# Nanobody substitutions against a Wolbachia pipientis DUF2188 domain-containing protein

Target: MTMQRRSTQRQSGEGKVFIHVTPSKNDSKWHVKEIGSKDEPRVYDTKEQAVKEAERDAREKSAREDVKSHVVIHDEHGKFEVVENFESH

Starting nanobody binder, numbered sequentially: QVQLAETGGGLVQPGGARTLSCAASESIDDMVIMGWYRQAPGKPRELVAEILGETNKNYGDSLKGRFTISRDNAANTVNLQMNNLAPEDTALYYCNAIKFHGDEVFNYWGQGTQVTVSS

The two are predicted to dock like this:
């Protein structure tokens, strides 16, 4: 059964894009995925490469769509540690 | 459901200072972005300040660096220090918090606290 997980408080942040960089426990790889995307996560060998690619995606998305993009970087335990923002221009 | 409660608003003279505080009903440790927005009558809501993660801070362009945001996880609060206030800072100020659970975004807003700078 699918349950709705949204807060009953007003939705905000429409027009914001979030790209997550997360570790994979099973193979020591790193995943890059835009939240809400139907695409499979892209997989990279190292955190540094995954972050570089996520930042590139965020800059391109912001410039192309004139939106604020955010890269949410997680540590090796899956906890977020750094959030970067990118805007058009 | 997370509740955000703003305090610290009120009437202030030009050149004055004020600290707004946002108290969360649950731990803010997992809030990825917290911030303050404002809306003056007849104007769109605009970003005042946000803190991304624990330390990365952004401010609205119209604020000229007079405002400082801080996050206190132990006190479960996000604060906005406003200095050198002017009549154009008169607005309803809202606290905002964003967290993720899996592939879902949870975006919380407070009810707002009014700041009125006398002309």
């Amino acid at each position: 059964m699918t349950m709705q997980r949204r807060s009953t408080q007003r939705q905000s942040g429409e027009g914001k894009v979030f790209i997550h960089v997360t570790p994979s426990k099973n193979d020591s790889k790193w995943h890059v995925k835009e939240i809400g995307s139907k695409d499979e996560p892209r997989v990279y060998d190292t955190k540094e490469q995954a972050v570089k690619e996520a930042e590139r995606d965020a800059r391109e998305k912001s410039a192309r769509e004139d939106v604020k993009s955010h890269v949410v970087i997680h540590d090796e335990h899956g906890k977020f540690e750094v959030v970067e923002n990118f805007e058009s221009h | 459901q997370v509740q955000l409660a703003e305090t610290g608003g009120g009437l202030v003279q030009p050149g004055g200072a004020r600290t707004l505080s946002c108290a969360a009903s649950e731990s803010i440790d997992d809030m990825v972005i917290m911030g303050w927005y404002r809306q003056a009558p007849g104007k769109p809501r605009e970003l005042v300040a946000e803190i991304l993660g624990e330390t990365n801070k952004n401010y609205g362009d119209s604020l000229k660096g007079r405002f400082t945001i801080s996050r206190d996880n132990a006190a479960n609060t996000v604060n906005l220090q406003m200095n050198n206030l002017a009549p154009e800072d008169t607005a309803l100020y809202y606290c905002n918090a964003i967290k993720f659970h899996g592939d879902e975004v949870f975006n919380y807003w407070g009810q707002g606290t009014q700041v009125t700078v006398s002309s």

All structures and effects described here come from computation, not experiment.

## Tyrosine in place of Phe106

Should this CDR3 variant be considered a predicted downgrade from the starting sequence?

Result: No, essentially a lateral move, so the parent sequence stays. Phenylalanine packs against target Arg6, while tyrosine only grazes Ser7, suggesting that the Arg6 contact contributes little.

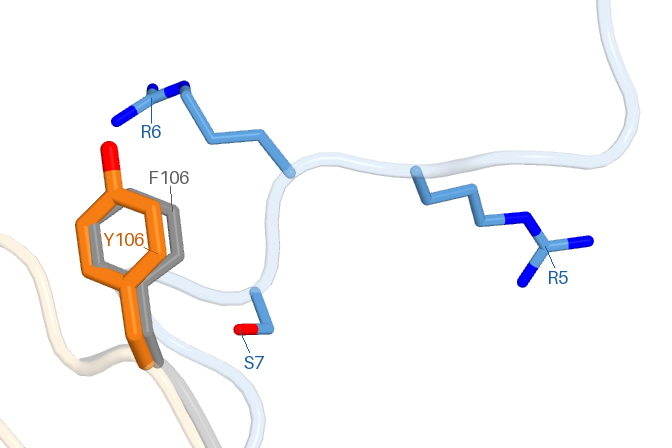
Tyrosine in place of Phe106 near Arg6 and Ser7, with the old side chain gray, the new one orange and target residues blue. Each close-up shows one of several predicted models, with close polar atoms joined by dashes; the text counts only contacts that most of the models share.

## Glycine in place of Asn58, valine in place of Ile98

Is predicted binding lower or higher after these substitutions?

Result: Much lower. In the parent, Asn58 in CDR2 hydrogen-bonds to target Asn85, and Ile98 in CDR3 packs against target Lys16 and Phe18. The variant cannot be placed reliably on the target, and either shortened side chain could be responsible.

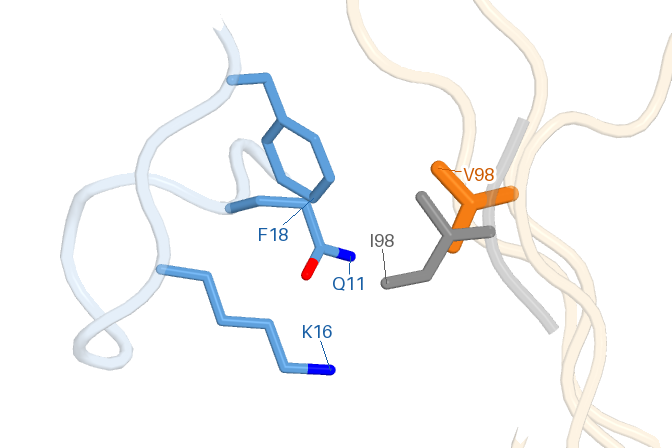
Valine in place of Ile98, with target Lys16 and Phe18.

## Valine in place of Leu52, leucine in place of Asn58

Should I prioritize this CDR2 pair when choosing binders to make?

Result: No, predicted binding falls sharply. The parent's Leu52 rests on target Val83 and Asn85, and leucine cannot reproduce the hydrogen bond from Asn58. No dependable binding arrangement emerges, so the two effects remain unresolved.

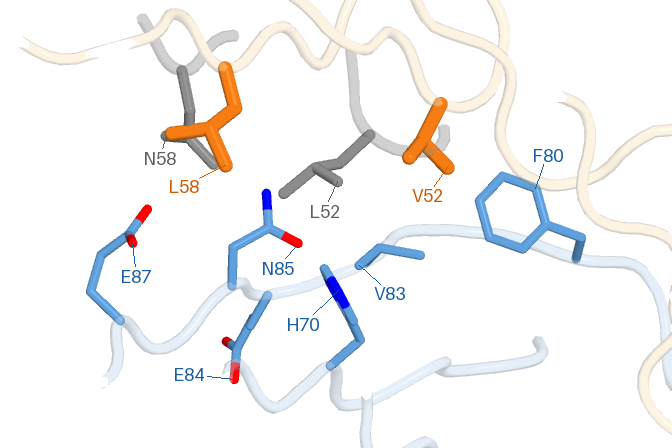
Valine in place of Leu52 and leucine in place of Asn58, with target Val83 and Asn85.

## Threonine in place of Phe100

Is this CDR3 variant a predicted downgrade?

Result: No, a large upgrade, and it becomes the parent sequence. Threonine retains phenylalanine's packing against target Phe18 and His20 and adds a hydrogen bond to His20. Although binder positions 100 and 32 both lose contact with target Val72, a compact polar residue seems to fit better here.

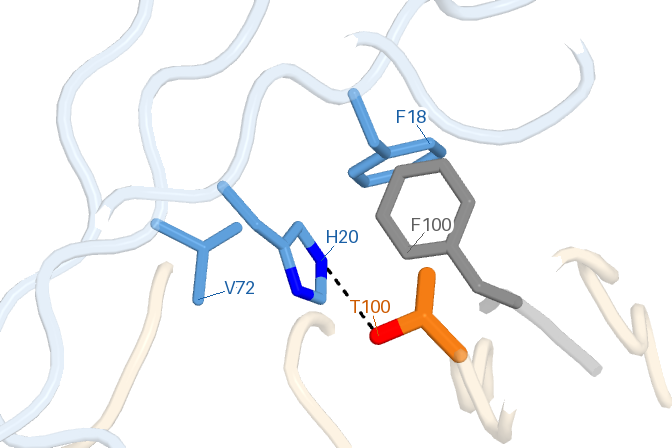
Threonine in place of Phe100, with target Phe18, His20 and Val72.

## Tyrosine in place of Glu54

Does this CDR2 substitution lower or raise predicted binding?

Result: It raises it, and Tyr54 joins Thr100 in the parent. Glutamate has no stable partner, whereas tyrosine packs against target Phe80 as the binder shifts position. Contact between the aromatic side chains probably supplies the gain.

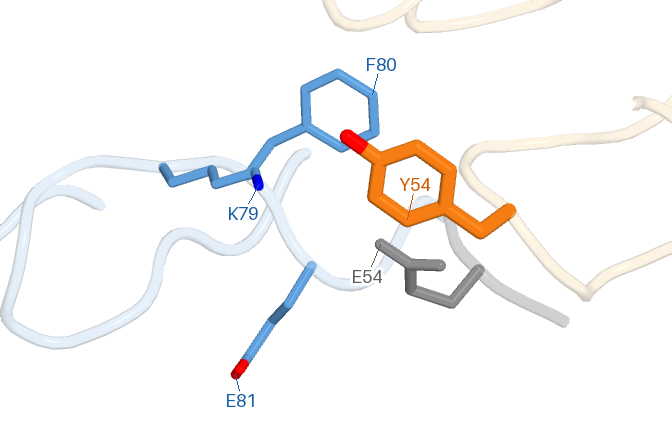
Tyrosine in place of Glu54, with target Phe80.

## Histidine in place of Asp103, tyrosine in place of Val105

Should I prioritize this CDR3 pair?

Result: No, predicted binding drops steeply. Asp103 forms a salt bridge with target Lys33 and a hydrogen bond to the Gly36 backbone, while histidine merely packs against Lys33. Tyr105 keeps valine's contact with target Phe18, and the binder moves. The lost polar bonds are a plausible cause, but the added bulk at 105 may also matter.

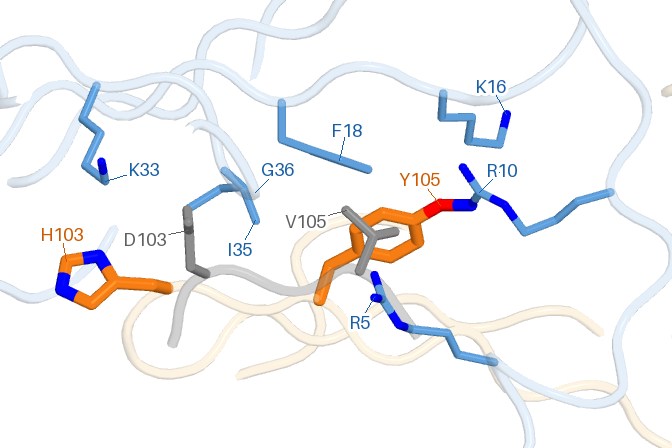
Histidine in place of Asp103 and tyrosine in place of Val105, with target Phe18, Lys33 and Gly36.

## Tyrosine in place of Thr100

Should this CDR3 variant count as a predicted downgrade?

Result: Yes, a large one. Tyrosine hydrogen-bonds to target His20 and His74 and packs against His20, Ile35 and Val72, but gives up threonine's contact with Phe18. Since phenylalanine also fares much worse than threonine, small size appears to matter more than hydrogen bonding alone.

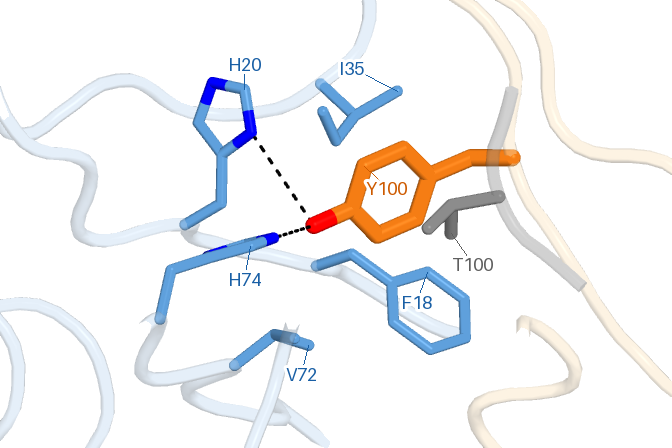
Tyrosine in place of Thr100, with target Phe18, His20 and His74.

## Arginine in place of Gly53

Is modelled binding lower or higher after this CDR2 substitution?

Result: Far lower. Glycine only brushes target Phe80 and Val83, while arginine packs against Phe80 and Glu81 and bonds to their backbones. The binder shifts, moving Tyr54 from target Phe80 to Val82 and breaking the hydrogen bond between binder Asn56 and the target's Val83 backbone. The long side chain seems to disrupt more than it adds.

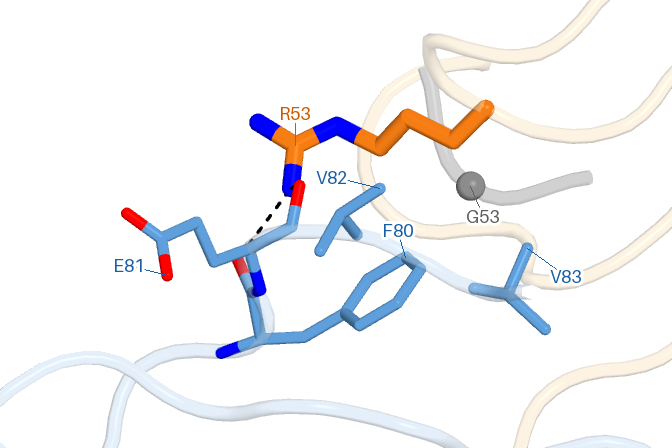
Arginine in place of Gly53, with target Phe80, Glu81 and Val83.

## Threonine in place of Leu52, tyrosine in place of Asp103

Does this pair deserve priority?

Result: No, predicted binding falls greatly. Thr52 keeps leucine's partners and adds a hydrogen bond to target Asn85, but binder Asn56 loses its backbone bond. Tyr103 exchanges aspartate's salt bridge and hydrogen bond for packing against target Lys33, Ile35 and Pro41. Either loss could explain the decline.

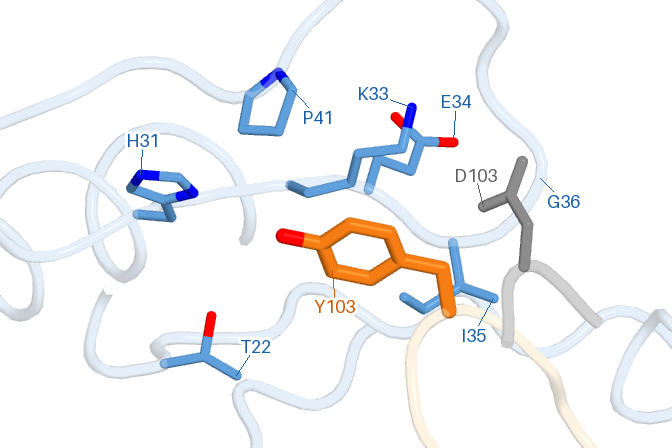
Tyrosine in place of Asp103, with target Lys33, Ile35 and Pro41.

## Arginine in place of Phe106

Is this CDR3 variant expected to be a downgrade?

Result: No, it is about level, and the parent stays. Phenylalanine now only skims target Arg10, and arginine finds no lasting partner, so little changes at the interface.

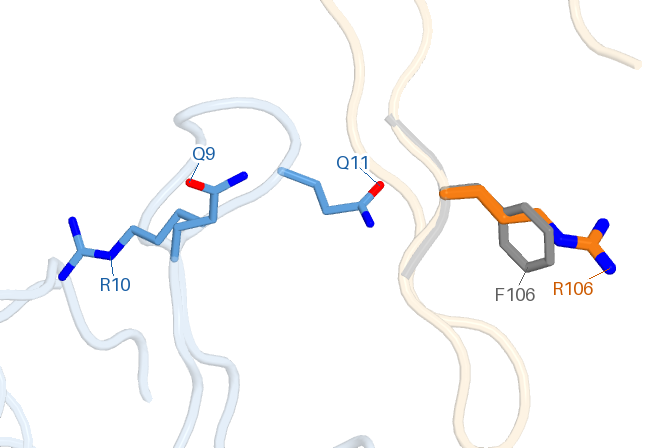
Arginine in place of Phe106, with target Arg10.

## Threonine in place of Ile33

Is predicted binding lower or higher with this CDR1 substitution?

Result: Lower. Isoleucine packs against target Phe18 and His70, which the smaller, more polar threonine hardly reaches. A new contact between binder Val105 and target Ile35 apparently cannot compensate.

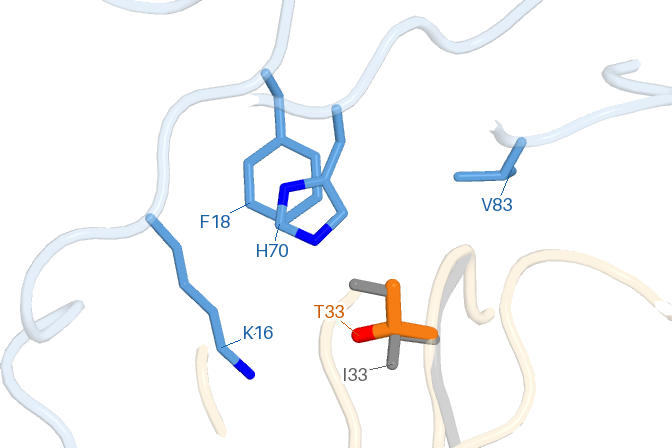
Threonine in place of Ile33, with target Phe18 and His70.

## Lysine in place of Tyr54

Should I prioritize this CDR2 variant?

Result: No, predicted binding falls. Lysine makes only glancing contact with target Phe80 and Glu81, although binder Val105 gains target Ile35. A flexible, charged chain seems a poor replacement for a ring against Phe80.

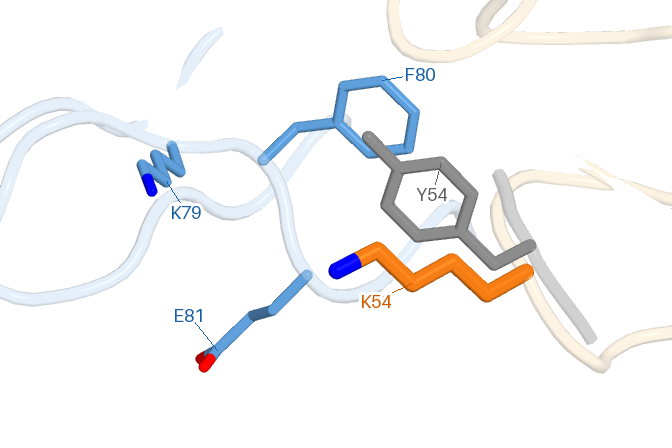
Lysine in place of Tyr54, with target Phe80 and Glu81.

## Valine in place of Leu52, glutamate in place of Phe106

Should this pair be considered a predicted downgrade?

Result: Yes. Val52 keeps target Val83 but trades Asn85 for His70, and Glu106 packs against target Thr8. Binder Val32 gains target Val83, while Asn56 loses its backbone bond there. The CDR2 disturbance may be responsible, though neither substitution is tested alone.

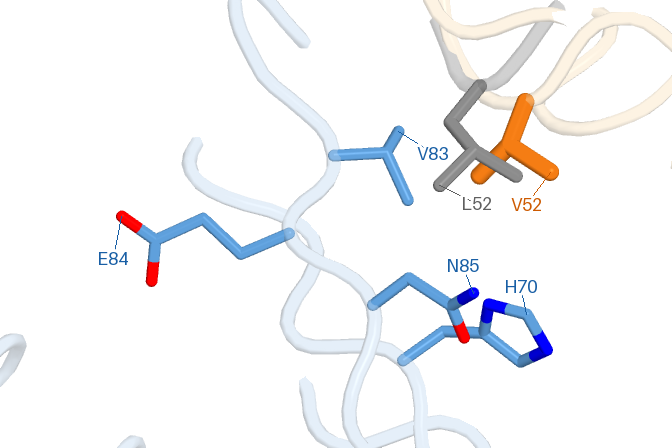
Valine in place of Leu52, with target His70, Val83 and Asn85.

## Glutamine in place of Leu52

Does predicted binding go down or up with this CDR2 substitution?

Result: Down. Glutamine still packs against target Val83 and Asn85, and binder Glu50 gains a salt bridge to target Lys16, but the Asn56 backbone bond disappears. A polar amide probably suits the hydrophobic Val83 less well than leucine does.

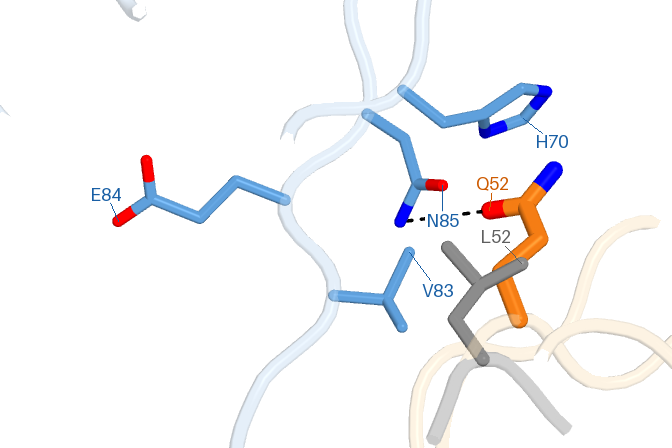
Glutamine in place of Leu52, with target Val83 and Asn85.

## Glutamate in place of Tyr54, proline in place of Ile98

Should I put this pair high on my list?

Result: No, predicted binding falls sharply, and the complex cannot be modelled with confidence. Glutamate undoes the earlier improvement beside target Phe80. Proline replaces a side chain that packs against target Lys16 and Phe18, and may also distort the base of CDR3.

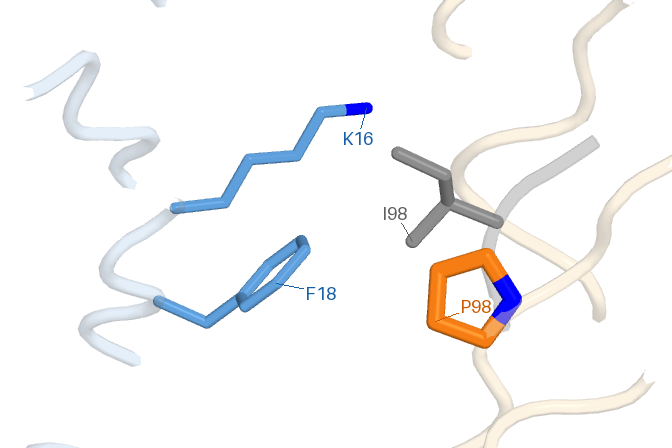
Proline in place of Ile98, with target Lys16 and Phe18.

## Leucine in place of Val32, phenylalanine in place of Leu52

Is this CDR1 and CDR2 variant a predicted downgrade?

Result: No, an upgrade, and both substitutions enter the parent. Leu32 keeps target Phe18 and Phe80 and adds Val72 and Val83. Phe52 keeps target Val83 and Asn85 and adds His70, while binder Thr100 gains target Ile35. The larger hydrophobic side chains likely cover this surface more fully, though their separate contributions are unknown.

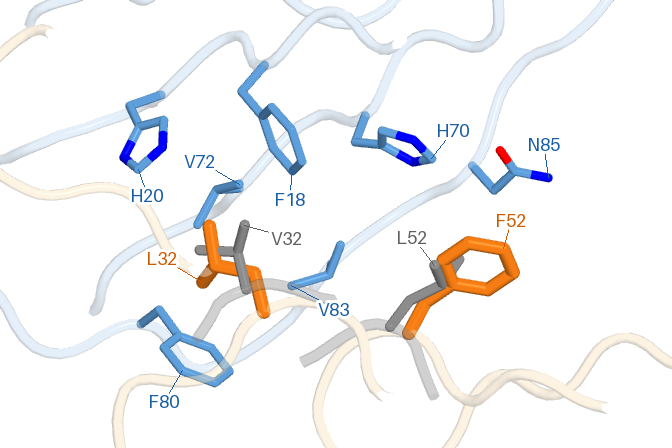
Leucine in place of Val32 and phenylalanine in place of Leu52, with target Phe18, His70, Val72 and Val83.

## Lysine in place of Phe106

Is computed binding lower or higher after this CDR3 substitution?

Result: Lower. Phenylalanine just grazes target Arg5, lysine has no steady partner, and the binder shifts. These contacts do not explain the decline, particularly as arginine is tolerated in an earlier parent.

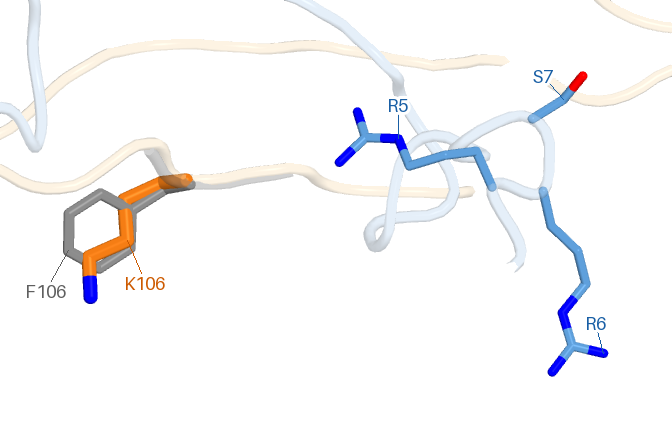
Lysine in place of Phe106, with target Arg5.

## Aspartate in place of Tyr54, histidine in place of Phe106

Should I prioritize this pair?

Result: No, predicted binding drops heavily. Neither new residue holds a target contact, so position 54 loses Phe80. Binder Thr100 also loses target Phe18, Ile35 and its hydrogen bond to His20. These losses seem to outweigh a new salt bridge from binder Glu50 to target Lys16.

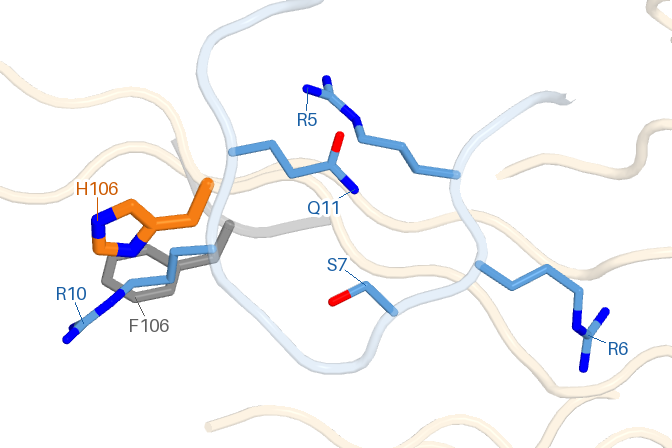
Histidine in place of Phe106, with target Arg5 and Arg10.

## What this target wants from a binder

The best design carries Leu32, Phe52, Tyr54 and Thr100. Its interface is modelled with confidence, and its predicted binding is far better than at the start.

Final sequence: QVQLAETGGGLVQPGGARTLSCAASESIDDMLIMGWYRQAPGKPRELVAEIFGYTNKNYGDSLKGRFTISRDNAANTVNLQMNNLAPEDTALYYCNAIKTHGDEVFNYWGQGTQVTVSS

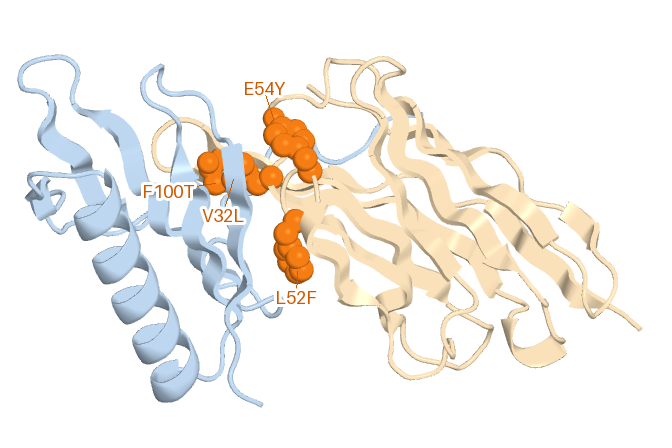
The final complex, with the target pale blue, the binder pale orange and side chains that differ from the start as orange spheres.

The predictions favor hydrophobic coverage of the target's strands around Phe18, His70, Val72 and Val83, supplied by binder Leu32, Ile33, Phe52, Ile98 and Val105. They also favor an aromatic ring at binder position 54 against target Phe80, and a small hydrogen-bonding residue at 100 beside target His20.

Binder Asn56 and Asp103 bond to the target backbone at Val83 and Gly36, and variants that lose these bonds fare worse, though other changes always accompany the loss. Asp103's salt bridge is not among the final contacts, while binder Asn107 hydrogen-bonds to target Glu14.

The predictions disfavor aromatic rings at binder position 100, arginine at 53, charged residues at 54, and polar replacements at 33 or 52. Positions 58 and 98 call for caution, although they change only in pairs, and no substitution tried at 106 brings a predicted gain.